# Mutations in a minibinder against a CBM1 domain-containing protein

The target was a CBM1 domain-containing protein from the fungus Laetiporus sulphureus 93-53, and the sequence used may represent one domain of it.

Target sequence: MTTFSTFVRTALVLVFVAQKAVAYRCYCVYPDGGSANTVSEICCVQTGGEWEGPTYCNVGADFGSFSRCCTDPSEGRENYHDSCYA

Starting minibinder (92 residues): GVVYTLAELEALAAEVSASDITADFLLHIDAEPPEDPDLNGVPEAAVALVILRELERQGREVPDDQEFEIFAERVGENVRGRPVYEVWARPV

Predicted structure:
Amino acid sequence: MTTFSTFVRTALVLVFVAQKAVAYRCYCVYPDGGSANTVSEICCVQTGGEWEGPTYCNVGADFGSFSRCCTDPSEGRENYHDSCYA
Amino acid sequence: GVVYTLAELEALAAEVSASDITADFLLHIDAEPPEDPDLNGVPEAAVALVILRELERQGREVPDDQEFEIFAERVGENVRGRPVYEVWARPV
Repeated sequence: MTTFSTFVRTALVLVFVAQKAVAYRCYCVYPDGGSANTVSEICCVQTGGEWEGPTYCNVGADFGSFSRCCTDPSEGRENYHDSCYA
Repeated sequence: GVVYTLAELEALAAEVSASDITADFLLHIDAEPPEDPDLNGVPEAAVALVILRELERQGREVPDDQEFEIFAERVGENVRGRPVYEVWARPV
């Protein structure tokens, strides 16, 4: 009986499509609001995002690791912020 | 785009403090801007400031009479509720 298996596959596909449909473009930002493009690339590489330069990283649905890299106080970036938009 | 000299950008930027900026900018320095849009509805003083800050960060010596073609367009709102603008500036 394939009907039950088809329903489960449809539900899983919808979950994946929903996750993939929410793709965030992220970049790191100086305190003045300007893009910190070099830092954005560093953070993109460190967190496994797709660098779509020269200005932003495609991080998919989970931008938390990227955001923490942008604002990393051990790098002197405690006053920076991230900017992630769909 | 709109053409400003460096001196005109400096005059615009003097009207704003970086701490008063409530928008974020994606900067494309030395890149050809899109042909259609202009600067209507953009925060021109903030755009000037972030361009000048980027030129300074790059260590570029730019004469006061160097002209730049500038285009900016609102591209969205980030997850923190801040407007996001994409900005192009190229020397002309």

The site on the target comprised strand residues Y24, Y27 and D82 to Y85, loop residues Y30, D32 to S35 and P54 to Y56, and the helical residue N37. In the starting model, the binder's second strand ran along target G33, S35 and N37, while its second helix faced the loop around target D32. Its third and fourth strands and the loop between them met target D82 to Y85.

All structures and binding effects were predicted computationally, and none was measured. Each design was compared with the parent sequence, meaning the best one up to that point.

## The binder's second strand and surrounding positions

The combination of L26F, L27E and V75A was predicted to be deleterious. In the parent, binder L26 lay against target Y27, T55 and Y85, the L27 backbone hydrogen-bonded to target S35 and N37, and V75 touched target Y85. The mutant could not be placed reliably, and no single mutation could be blamed.

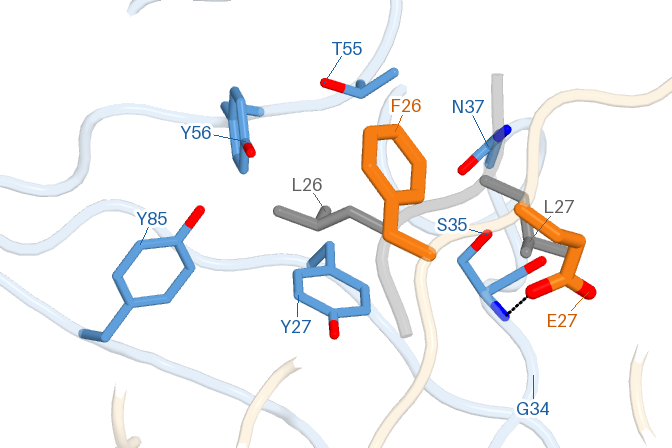
L26F and L27E near target Y27, S35, N37, T55 and Y85, with old side chains in gray, new ones in orange and target residues in blue. In every panel, a dashed line is a polar contact in that particular model; the discussion ignores those that don't recur across predictions.

L26I was predicted to be neutral. Isoleucine retained target Y27 and T55 and exchanged Y85 for Y56, although binder H28 lost target P54, and V75 and V84 lost target Y85. A branched aliphatic side chain of the same size apparently suited this largely aromatic patch. The parent was retained.

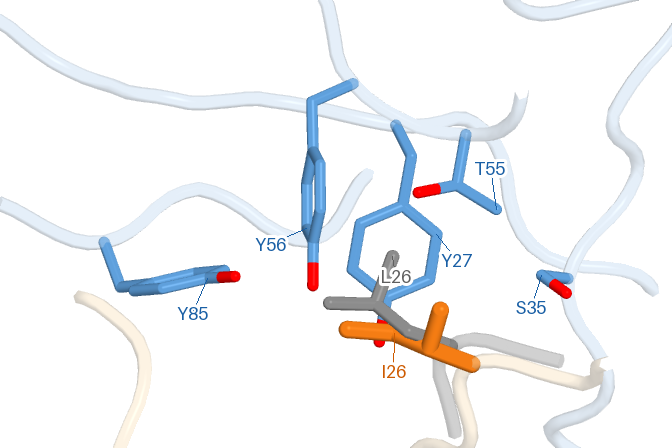
L26I with target Y27, T55, Y56 and Y85.

With L26W, predicted binding was weaker. Tryptophan rested on target Y56 alone, giving up all of leucine's partners. The binder's L27 backbone also lost its bond to target N37, and V84 lost target Y27 and Y85, suggesting that the bulky indole disturbed the neighbouring fit.

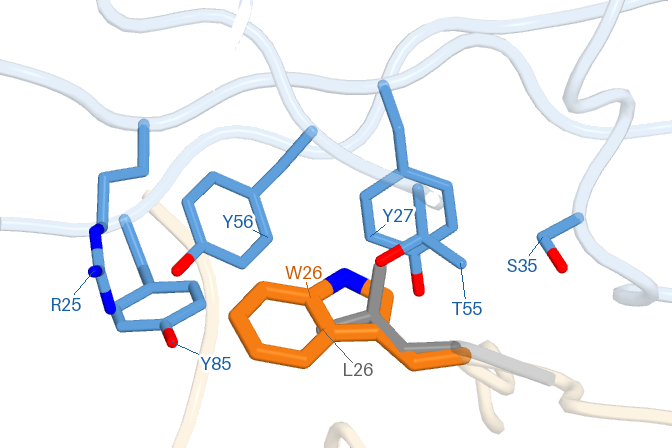
L26W with target Y27, T55, Y56 and Y85.

Together, L26F, L27M and R80H were predicted to impair binding severely. They altered both second-strand leucines and replaced the loop arginine that had formed a salt bridge with target D82. Histidine, being shorter and mostly uncharged, is a poor substitute in such a pair, but no dependable complex emerged to show which change mattered.

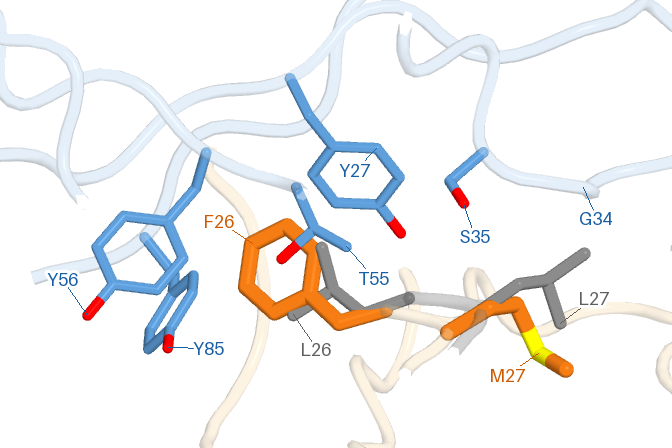
L26F and L27M near target Y27, G34, S35, T55 and Y85.

A23Y was predicted to be harmless, though without benefit, and was not kept. Alanine and tyrosine at this binder loop position both only grazed target G33, so the added ring found no new partner.

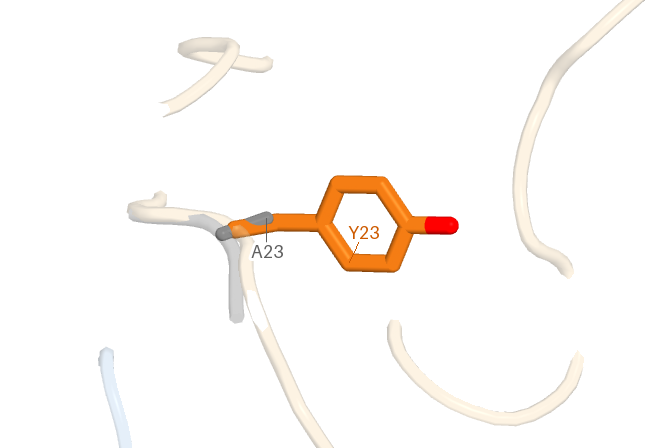
A23Y, with no target residue close enough to be drawn.

Predicted binding was much weaker for the design carrying L26E, V50T and N78H. Binder L26 had occupied the tyrosine-rich patch, V50 in the second helix had touched target D32 and G34, and N78 in the third strand had hydrogen-bonded to target S83. Burying a carboxylate in place of leucine could be costly, but the binding mode was uncertain and the effects were inseparable.

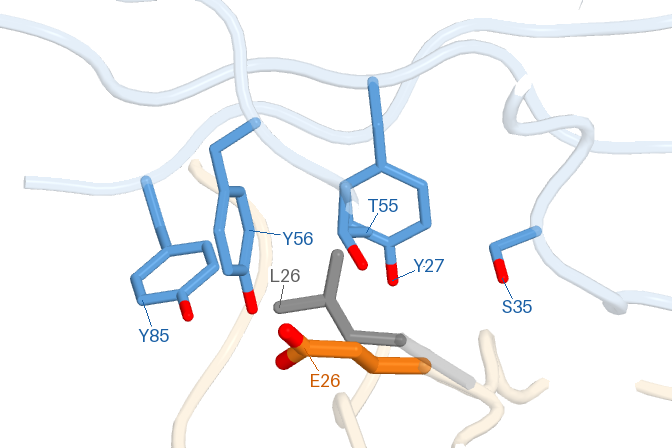
L26E near target Y27, T55, Y56 and Y85.

## The fourth strand and neighbouring contacts

L27Y, E54L and V84W were jointly predicted to be neutral. The new tyrosine kept the backbone bonds to target S35 and N37 and added packing and a hydrogen bond at S35. In the fourth strand, W84 reached target Y56 as well as Y27 and Y85, while helical L54 lost glutamate's marginal contact with target Y30 and S35. Elsewhere, binder L26 traded target Y85 for Y56, R80 bonded to target S67, and H28 lost target P54. The added contacts brought no net gain, and the parent stood.

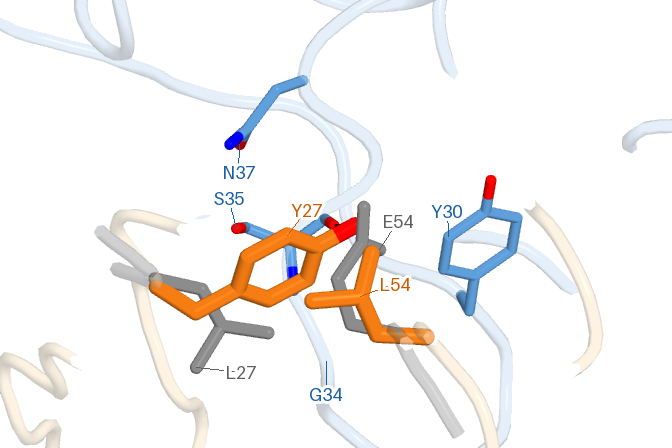
L27Y and E54L near target Y30, G34, S35 and N37.

R82S was predicted to be beneficial and gave the new parent sequence. This fourth-strand arginine had only brushed target H81, and serine made no persistent contact. However, binder D24 moved from target S83 to hydrogen-bond and pack with target Y27, while N78 exchanged its hydrogen bond to target S83 for packing. Removing the long side chain may therefore have helped indirectly, by letting the neighbours settle differently.

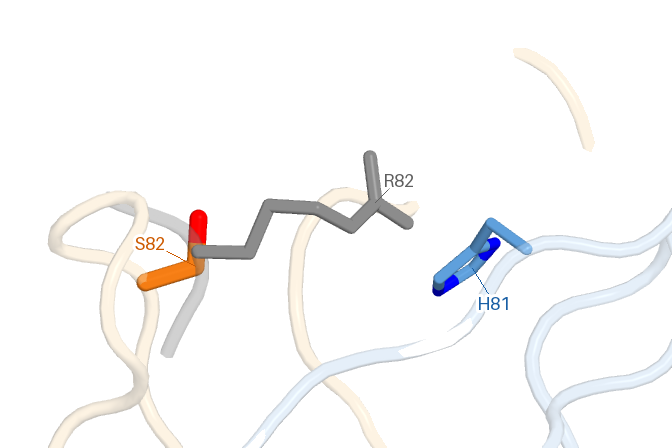
R82S beside target H81.

A design combining A18D, E44Y and the reversion S82R was predicted to be strongly deleterious. Binder D18, in a loop, came marginally into contact with the like-charged target D32, whereas helical position 44 stayed clear of the target. With arginine restored, binder D24 returned from target Y27 to S83, and F25 also lost a backbone bond to target S35. Both the reversion and charge repulsion were plausible contributors.

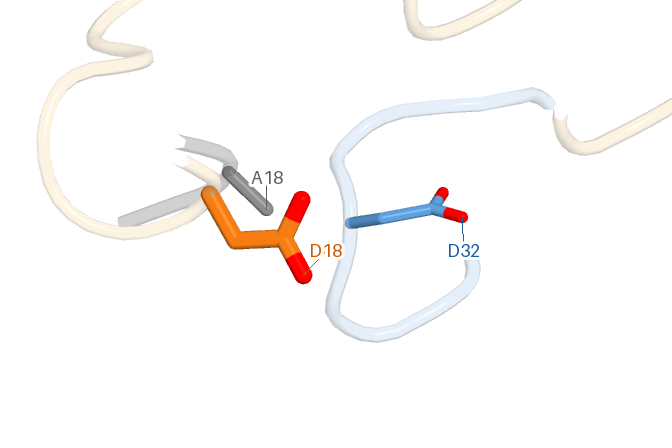
A18D beside target D32.

On its own, L26F was predicted to be very harmful. Leucine's packing against target Y27, T55 and Y85 gave way to a model with no trustworthy placement. As with tryptophan, a rigid aromatic ring seemed a poor fit here, despite the surrounding tyrosines.

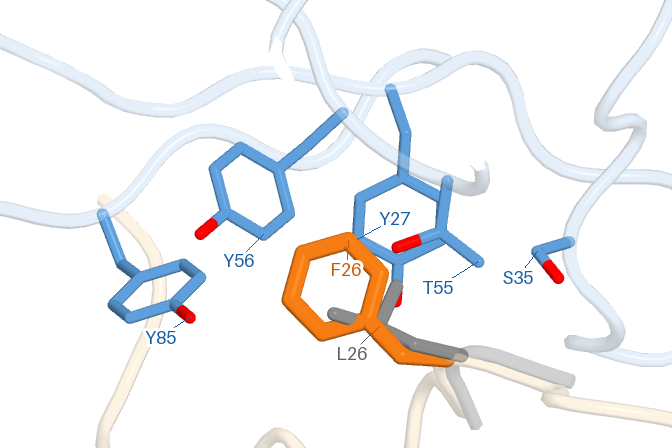
L26F near target Y27, T55, Y56 and Y85.

The single mutation L27F made predicted binding much weaker. Its backbone bonds to target S35 and N37 survived, but binder D24 shifted from target Y27 to S83. The local contacts did not explain so large an effect. Tyrosine had been tolerated here, albeit with other mutations and an earlier parent, so ring size alone was not an established cause.

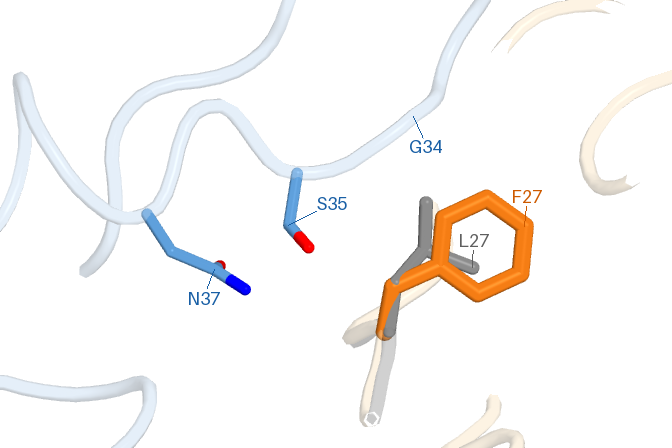
L27F with target G34, S35 and N37.

E86V was predicted to impair binding. The fourth-strand glutamate had lightly touched target T55 and Y85, whereas valine made no lasting contact, and binder N78 no longer packed against target S83. A longer, polar side chain may suit this edge of the interface, although the evidence from contacts was thin.

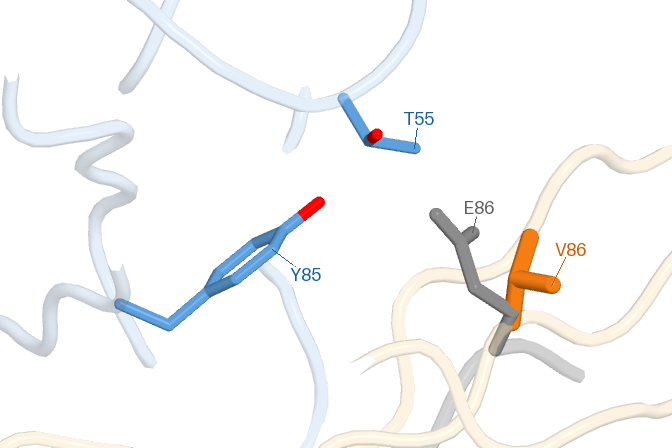
E86V near target T55 and Y85.

The combination of L27F, N78D and E86A was predicted to be highly deleterious. It placed a charge where binder N78 had rested against target S83 and shortened the side chain near target T55 and Y85. No reliable arrangement was obtained. Because L27F alone had carried a large penalty, the effects of the other two remained unknown.

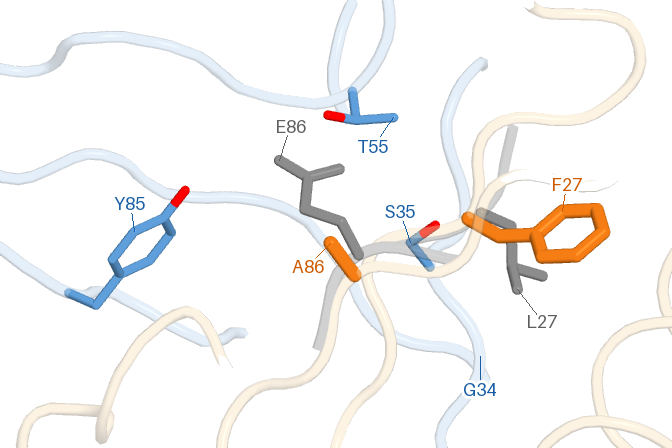
L27F and E86A near target G34, S35, T55 and Y85.

## The second strand, second helix and loops

F25L was predicted to improve binding and was carried forward. In the second strand, phenylalanine had made backbone bonds with target G33 and S35, and leucine kept only the pairing with S35. Binder D24 bonded to target S83 in place of H81 while still holding target Y27, L26 lost target Y85, and N78 lost its packing on target S83. The smaller side chain may have seated the strand better, but the contacts gave no clear explanation.

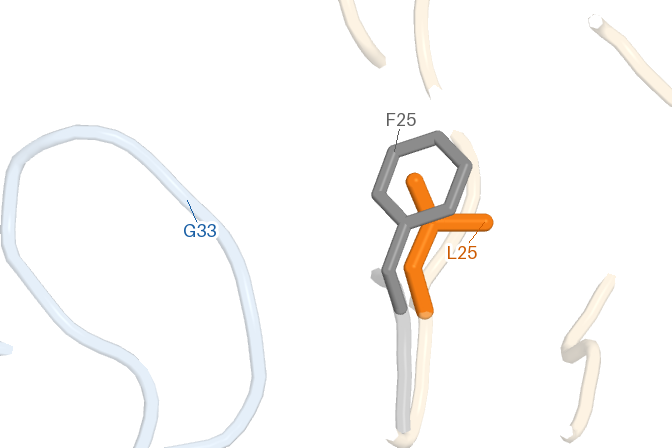
F25L beside target G33.

Predicted binding became far weaker with L27P, V50A and R57E. Proline, which lacks an amide hydrogen, lost the backbone bond to target S35 but kept the one to N37. Alanine scarcely reached target G34, where valine had covered G33 and G34. The charge reversal at helical position 57 removed the salt bridge to target D32, and glutamate instead met target Y30 and T38. New contacts from binder R53 to target Y30 and from E54 to target N37 evidently did not compensate.

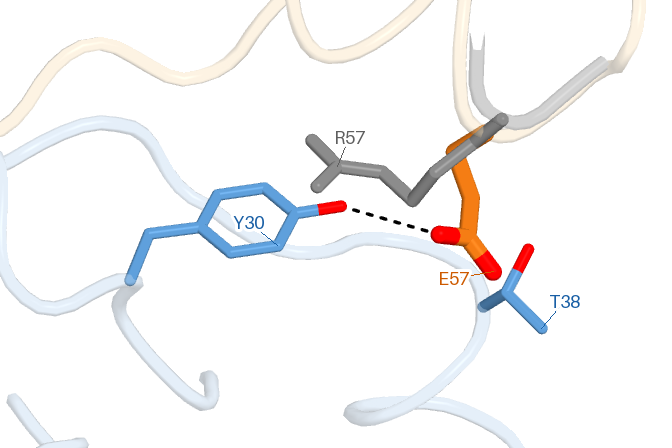
R57E with target Y30 and T38, with the old binder superposed on the new pose.

L26M was predicted to be strongly harmful. Methionine added target Y56 and Y85 to leucine's partners, Y27 and T55. However, binder D24 lost target Y27, and R53 lost its salt bridge to target D32. The longer, unbranched chain may have gained local packing by shifting the binder away from more useful interactions.

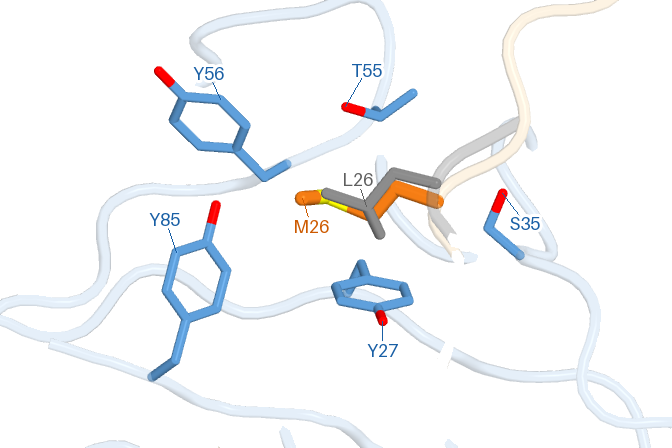
L26M with target Y27, T55, Y56 and Y85.

P34R, E54Y and V79M together were predicted to be helpful, and this design became the parent sequence. Binder R34, in a loop, and Y54, in the second helix, made no sustained contact with the target. M79, in the loop after the third strand, packed against target Y24 and C84 as valine had, but without the backbone bond to C84. Flexible methionine may fit that nonpolar surface well, although neither the contacts nor a single mutant identified the source of the gain.

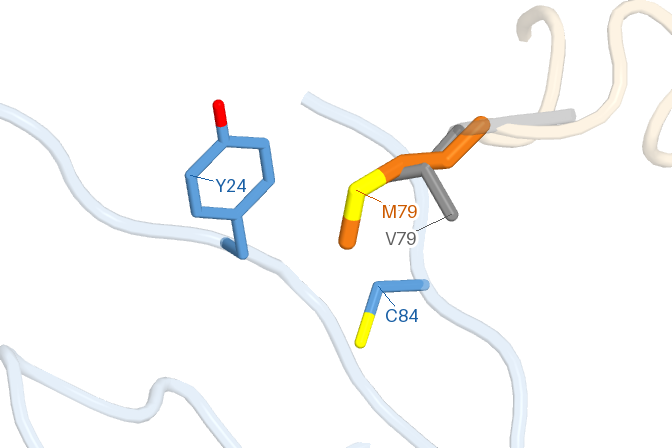
V79M with target Y24 and C84.

D24Q, L27T and N78W were collectively predicted to impair binding greatly. They replaced the aspartate bonded to target Y27 and S83, altered the strand residue beside target S35 and N37, and introduced a large ring near target S83 to Y85. The resulting complex was too uncertain to apportion the loss.

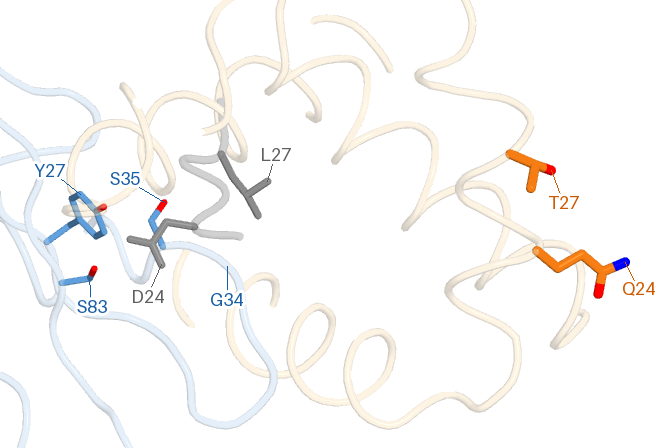
L27T and D24Q near target Y27, G34, S35 and S83, with the variant superposed on the earlier design's pose.

## The complete interface

The best design carried F25L, P34R, E54Y, V79M and R82S. Its interface was modelled with confidence, and its predicted binding was much stronger than that of the starting design.

Final sequence: GVVYTLAELEALAAEVSASDITADLLLHIDAEPREDPDLNGVPEAAVALVILRYLERQGREVPDDQEFEIFAERVGENMRGSPVYEVWARPV

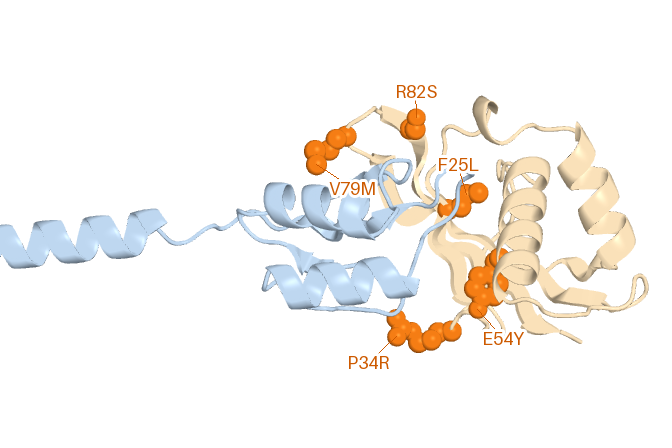
The final complex, with the target in pale blue, the binder in pale orange and side chains that differ from the start as orange spheres.

The predictions favored a binder whose second strand kept backbone bonds from positions 25 and 27 to target S35 and N37, with leucine at both. Position 26 was best filled by a compact, branched aliphatic residue, leucine or isoleucine, against target Y27 and T55. On either side, binder D24 hydrogen-bonded to target Y27 and S83, and H28 packed against target P54 and T55.

The favored model also paired binder R53 and R57 with the acidic target D32 and placed V50 over target G33 and G34. Nonpolar binder M79 covered target Y24 and C84, while V75 and V84 met target Y85. Serine was preferred to arginine at binder position 82, and glutamate to valine at 86.

The predictions argued against phenylalanine, tryptophan or methionine at binder position 26 and phenylalanine at 27. Proline in the second strand and acidic residues facing target D32 also appeared unfavorable, although these were tested only in combinations. Overall, preserving the strand pairing, salt bridges and close aliphatic fit was favored over adding contacts with larger side chains.